# Designing a minibinder against a PIN domain-containing protein

The target was a PIN domain-containing protein from Alicyclobacillaceae.

Target sequence: MGLSNSFQGIRRIALDTNCFIYYIEGSPWSEQLGAIFSSIETGEISGVTSSITLLETLAQPIRQKKRHLADLYRQTVMQFPHLTLREVDTKIAYRSAELRADYPFLKSPDAIQLATGLIEEASAFLTNDVRIPDIEMQGLRIIRFEEL

Starting binder sequence: DEEDIAEALPEVANSRRFRIMFRFKLFEFIDELEDRGGDATPDEIIELLIRFVEEIMEAFPGLLFPRLARRARRREEEEEEED

Predicted structure:
């Protein structure tokens, strides 16, 4: 597969939790995600994700008492070059509430990740979750893994 | 042929993606050994190791397998050194 042109004009991309899971654990999409993360690593684009990415990636390895796996997830998310880990503050929470009001089926973790992308001024949101609504009219383009 | 493949392997092994995924798979392998409480037989350890290798090759199929799969068709005429 050649490199996708779907990322032309994108300077900052928001990443949901599954982007990190598939990148770290390997998946059918791992090569495509590898290209995105490589672009973030070099600074060609910048990345952003919510601190709930830590909650969602760490809960299982912590429950299973697999500390070195939890450390790998934490280090990857917290130390990746040109990646902003945005805290869920009141501004994010309020924006998340607005998203859920507009899209009632949207679950809180998804709303928080989307709000994070909007507040951090990302132009794209990368996800494999088909339930995420199309909100491109708000300046955030939803990119699916199959578009990579 | 072999020179081209060998040069590509070091570059991939230095990539951040490879190092992270390799560590993930390695830690899963180690954790599974620990979950067996040191009672794993040599055959069970070998089985886990084979699965670890298979998962790495699945994640990097074009790089780890090109020397074995793609070069298999040239092997009768090409250099003999193993990967």

All structures and changes in binding described here were predicted by computation, and none was checked by experiment.

1. In the R23->F, F24->M, E28->R mutant, the binder's predicted hold on the target was weaker than that of the starting design, which remained the current lead. All three sites lay in the binder's second helix. F24 had nestled among target I24, E25, L69, L72 and Y73, while R23 leaned on target L72 and E28 grazed target L69. The mutant could not be placed reliably, so losing the aromatic ring from this largely nonpolar patch was only one possible cause.

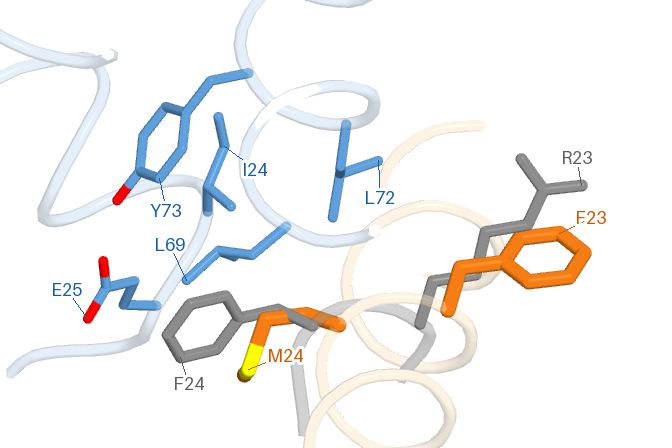
F24->M and R23->F beside target I24, E25, L69, L72 and Y73, with old side chains in gray, new ones in orange and target residues in blue. Dashes in these pictures mark polar contacts in a single prediction; the text counts only contacts that most of the models share.

2. Following I20->R, K25->V and F27->T, the target was predicted to be bound far worse than by the current lead. Binder I20 had rested against target Y23 and I24, K25 had hydrogen-bonded to the backbone of target E25, and F27 had covered target H68, L69 and L72. No dependable complex emerged. Burying a charge is costly, which made R20 a plausible culprit.

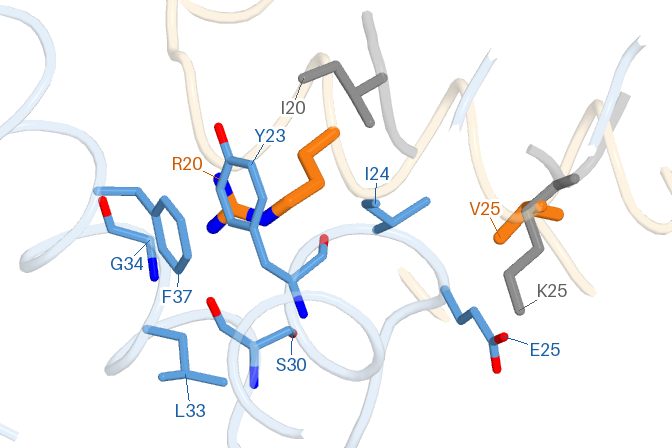
I20->R and K25->V, overlaid on the earlier design's pose, near target Y23, I24 and E25.

3. Introducing I20->K, R23->G, F27->W and P61->R gave a steep decline in predicted binding, with no clear binding geometry. Binder P61, in the third helix, had made no lasting contact, so suspicion fell on the second helix. There lysine brought a charge to the site facing target Y23 and I24, tryptophan added bulk, and glycine, a poor helix former, removed the side chain that had met target L72.

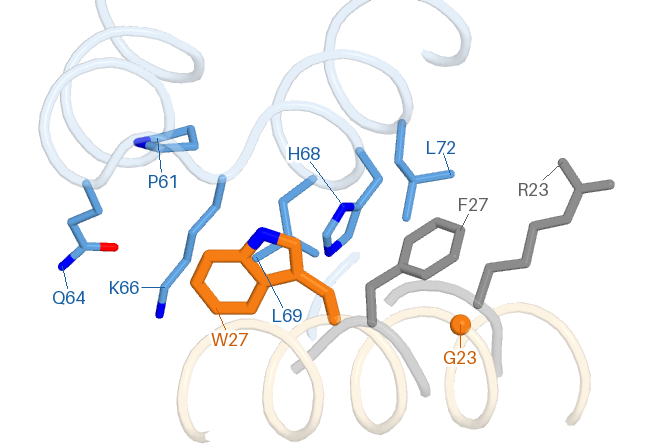
F27->W and R23->G, overlaid on the earlier design's pose, near target H68, L69 and L72.

4. In the R17->Q, M21->R, R23->L, I30->L mutant, the modelled hold was stronger, and this became the current lead. Binder Q17 preserved the contact with target Y23 and the hydrogen bond to the backbone of target S30, while R21 and L23 still met target G26 and L72, respectively. Binder L30 reached target H68, which isoleucine had not steadily done. Elsewhere, binder D31 gained hydrogen bonds to the backbone of target R67 and H68, E28 settled against target L69, and K25 lost its backbone bond. A closer fit around target H68 may have explained the gain, though no single edit could be credited.

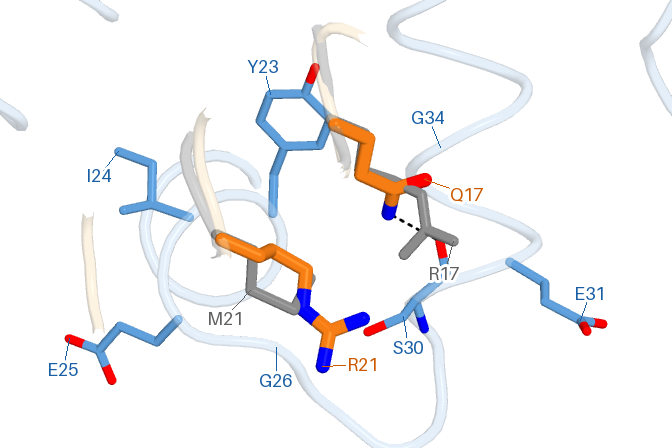
R17->Q and M21->R near target Y23, G26 and S30.

5. Following F27->W, D31->K, E34->D and D35->M, the target was expected to be bound far worse than by the current lead. Binder D31 had hydrogen-bonded to the backbone of target R67, H68 and L69, E34 had formed a salt bridge with target R67, and D35 had only brushed the surface. The new contacts were uncertain, but lysine cannot accept hydrogen bonds as aspartate does, and target K66 and R67 may have repelled it.

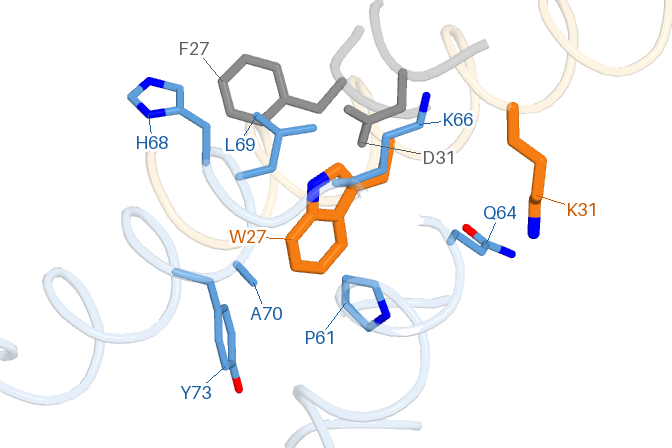
F27->W and D31->K near target K66, H68 and L69.

6. Introducing Q17->L, F24->N, E28->Y and D35->K brought a large drop in computed binding and left the binder's placement unresolved. Binder Q17 had lain against target Y23, and E28 against target L69. The likeliest harm was at binder position 24, where a small polar amide replaced a ring that had fitted against target I24, L69 and L72.

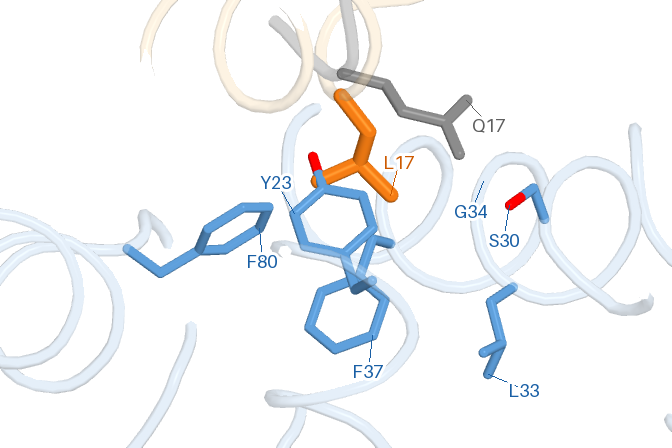
Q17->L, superimposed on the earlier design's pose, near target Y23, S30, L33 and G34.

7. In the R16->K, Q17->M, I20->M mutant, the predicted hold was far weaker. Binder R16 had stretched across target F80 and P81 and formed a salt bridge with target E41, while Q17 and I20 shared target Y23. No trustworthy arrangement was found. Since the edits preserved the charge at 16 and the nonpolar character at 20, side-chain shape or the polar group at 17 probably mattered.

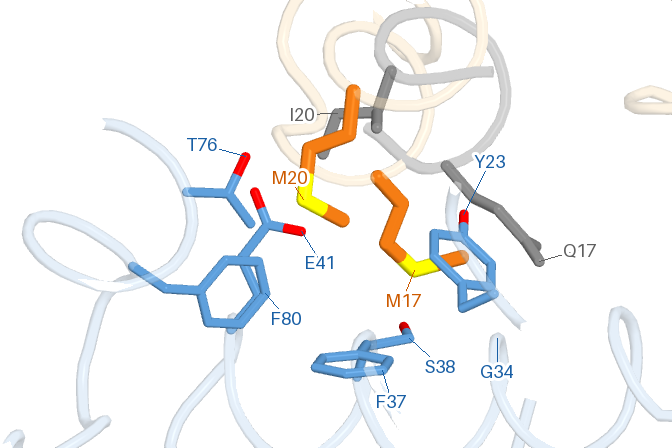
Q17->M and I20->M near target Y23, F37, E41 and F80.

8. Following Q17->A, I20->V, F24->V and D31->V, the target was predicted to be bound much worse than by the current lead, and the complex was poorly defined. The first three edits shortened side chains that had covered target Y23, I24 and their surroundings. The fourth removed the carboxylate beside the target's R67 to L69 backbone. Packing and hydrogen bonding presumably both suffered.

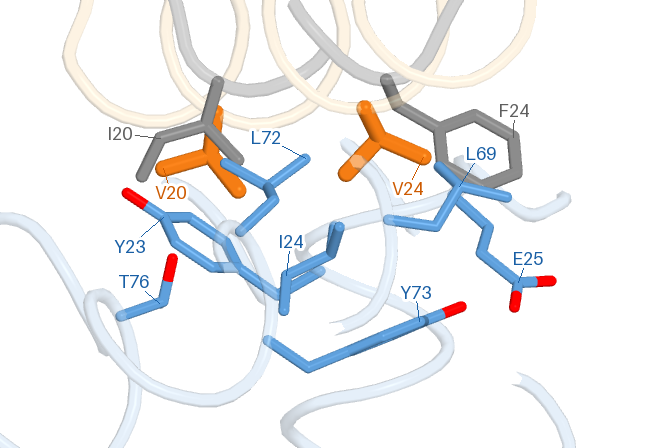
F24->V and I20->V, superimposed on the earlier design's pose, near target Y23, I24, L69 and L72.

9. Introducing L23->Q, D35->A and E54->R produced essentially no shift in predicted binding, and the edits were not kept. Binder Q23 leaned on target L72 as leucine had. A35 gave up a glancing contact with target Q64, K65 and K66, and binder position 54, in the third helix, had no steady partner before or after. These sites appeared to allow some variation.

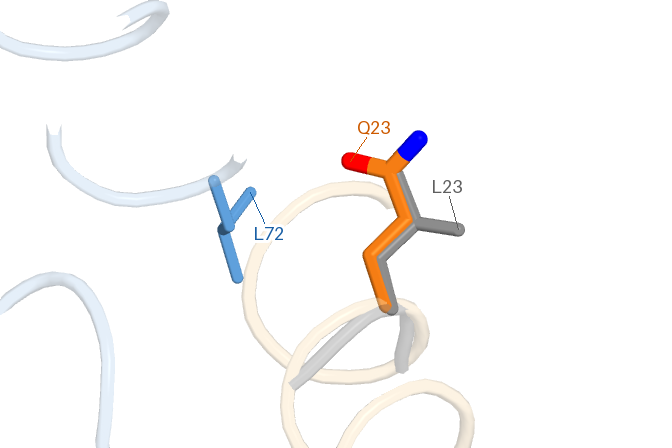
L23->Q beside target L72.

10. In the R21->D, E28->Y, L30->I, E34->Q mutant, the computed hold was far weaker. The replaced residues had met target G26, L69, H68 and R67, respectively, and their successors could not be located with confidence. Glutamine could not preserve the salt bridge to target R67, and aspartate at binder position 21 may have been repelled by target E25.

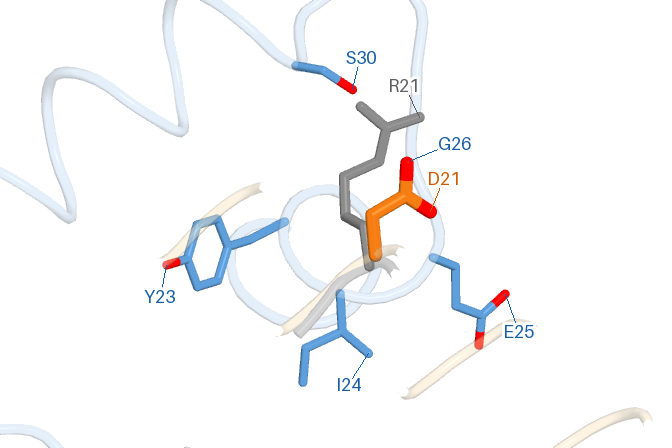
R21->D near target Y23, I24, E25, G26 and S30.

11. Following R21->K, F24->A, D31->P and E34->H, the target was expected to be bound worse than by the current lead. Binder A24 only skimmed target I24, L69 and L72. P31 and H34 lost their predecessors' hydrogen bonds and salt bridge, and binder L30 parted from target H68. New hydrogen bonds linked binder K21 to target S30 and binder Q17 to target Y23 and S30, and I20 reached target L72, but these apparently did not repay the losses.

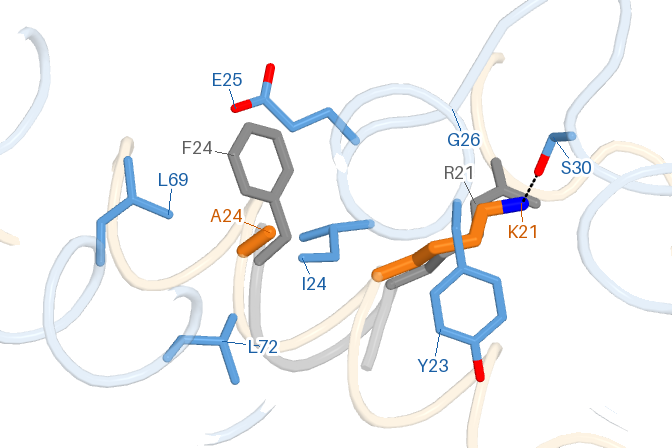
F24->A and R21->K near target I24, S30, L69 and L72.

12. Introducing L23->V, F24->K, F27->Y and L30->Y led to a sharp fall in modelled binding, with no convincing docked position. Together the old side chains had covered target I24, E25, H68, L69 and L72. Lysine probably suited the leucine-rich surface poorly, and the larger tyrosines may have crowded target H68.

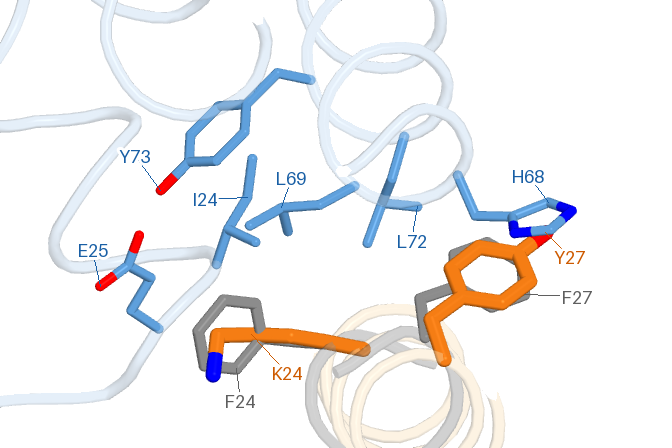
F24->K and F27->Y near target I24, H68, L69 and L72.

13. In the R16->M, F27->P, E28->F, D31->E mutant, the predicted hold was much weaker. With no reliable structure, several explanations stayed open. Methionine could not replace the salt bridge to target E41, and proline could have kinked the binding helix. Glutamate kept the charge of binder D31 but may have been too long for its bonds to the target backbone.

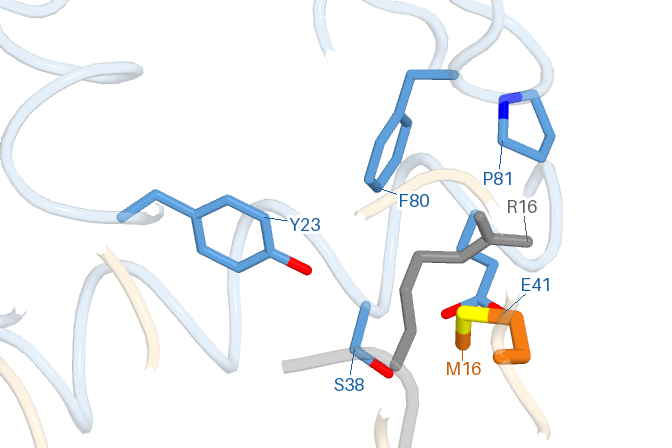
R16->M, overlaid on the earlier design's pose, near target E41, F80 and P81.

14. Following R21->K, L23->Y, E28->G and D31->V, the target was computed to be bound far worse than by the current lead. How this mutant would sit was unclear. Valine lacked the hydrogen-bonding side chain of binder D31, while glycine removed the side chain that had touched target L69 and may have loosened the helix.

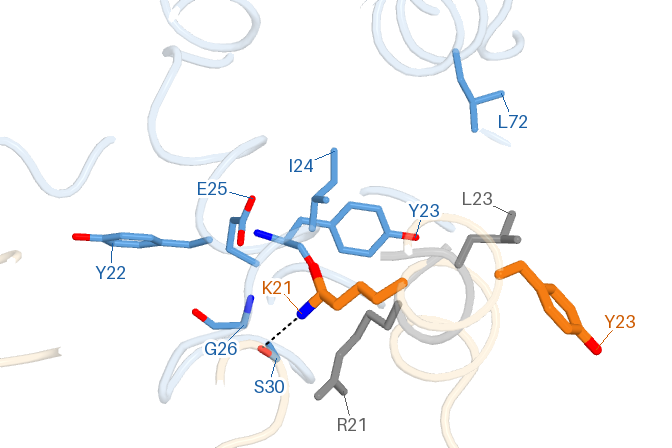
R21->K and L23->Y near target E25, G26, S30 and L72.

15. Introducing F27->A, P61->L and A72->R gave a large improvement in predicted binding, and this mutant became the current lead. Binder F27 had spanned target H68, L69 and L72, whereas A27 touched only H68. Binder R21 gained hydrogen bonds to the backbone of target Y23 and I24 and came to lie along target E25. Meanwhile binder F24 left target L72, E28 left target L69, and D31 lost its bond to the target H68 side chain. The smaller residue may have let the helix settle more favorably. However, binder L61 and R72, though without steady target contacts, could have helped through the third helix, so alanine could not take sole credit.

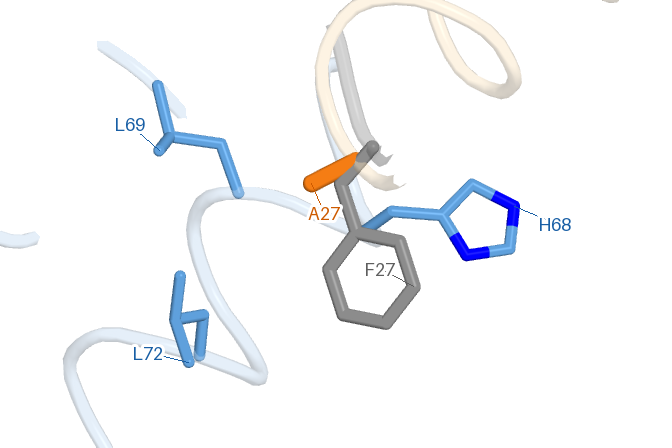
F27->A beside target H68, L69 and L72.

16. In the F24->L, L30->F, R70->N mutant, the modelled hold was weaker than the current lead's. Binder L24 stayed against target I24 and E25 but traded target L69 for L72, F30 still met target H68, and R21 slipped off target G26. In the third helix, binder R70 had lain against target M1 and formed a salt bridge with target E31, whereas N70 offered only a hydrogen bond to E31. The lost charge pair or the altered packing could have been responsible.

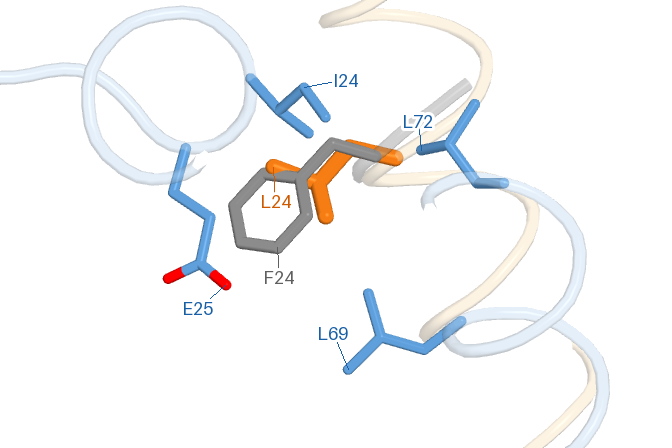
F24->L beside target I24, E25, L69 and L72.

17. Following R21->M, D31->Y and R74->N, the target was predicted to be bound worse than by the current lead. Binder M21 still touched target G26 but lacked arginine's hydrogen bonds to target Y23, I24 and S30. Binder Y31 kept backbone bonds to target R67 and H68, though not L69, and position 74 remained marginal. Binder A27 and L30 left target H68, and E34 lost its salt bridge. These losses seemed to outweigh new contacts from binder I20, K25 and A27 to target L72, E25 and L69, respectively.

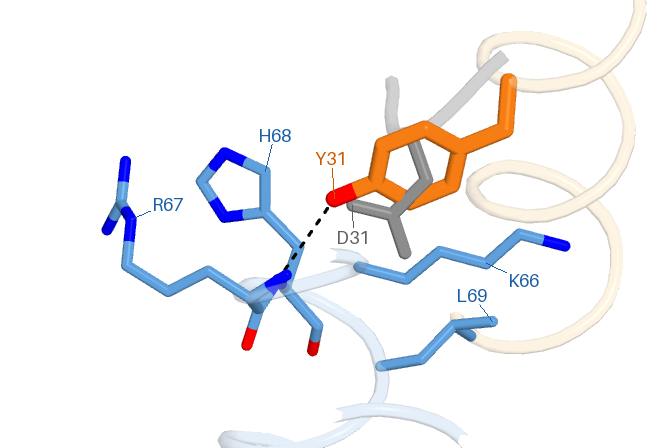
D31->Y beside target K66, R67, H68 and L69.

The best design overall was mutant 15, predicted to bind far better than the start and with a confidently modelled interface. It carried R17->Q, M21->R, R23->L and I30->L from mutant 4, plus F27->A, P61->L and A72->R.

Final binder sequence: DEEDIAEALPEVANSRQFRIRFLFKLAEFLDELEDRGGDATPDEIIELLIRFVEEIMEAFLGLLFPRLARRRRRREEEEEEED

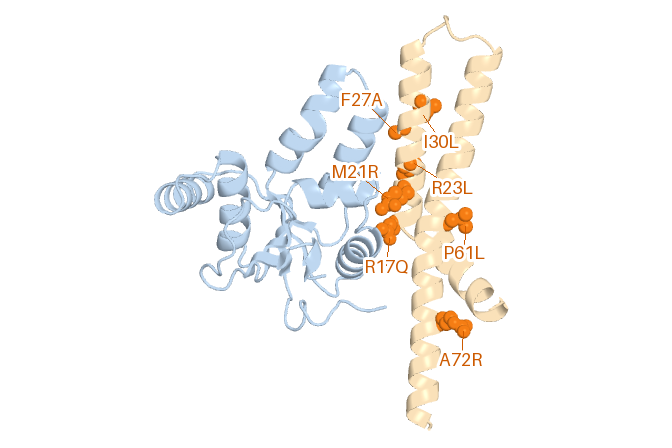
The whole final complex, with the target in pale blue, the binder in pale orange and side chains that differ from the start as orange spheres.

The predictions favored a binder whose second helix presented a nonpolar center flanked by polar anchors. Because edits always came in groups, the preference at each position remained an inference. At the center, the favored residues were isoleucine at 20, against target Y23 and I24, and phenylalanine at 24, against target I24, E25 and L69. Every mutant that replaced either fared worse. Facing target H68, the best combination had a small alanine at 27 and leucine at 30, while position 23 could meet target L72 with leucine or glutamine.

On one flank, the predictions favored arginine at 16 for target E41, F80 and P81, glutamine at 17 for target Y23 and S30, and arginine at 21 to donate hydrogen bonds to the target backbone. On the other, they favored aspartate at 31 for the backbone of target R67 to L69 and glutamate at 34 to pair with target R67. Binder R70 added a salt bridge to target E31 from the third helix.

The predictions argued against positive charge at binder positions 20 and 24, smaller side chains at those sites, and replacing the charged anchors, even with residues of like charge. Mutants with tryptophan or tyrosine at 27, or with glycine or proline introduced into the binding helix, were also consistently disfavored.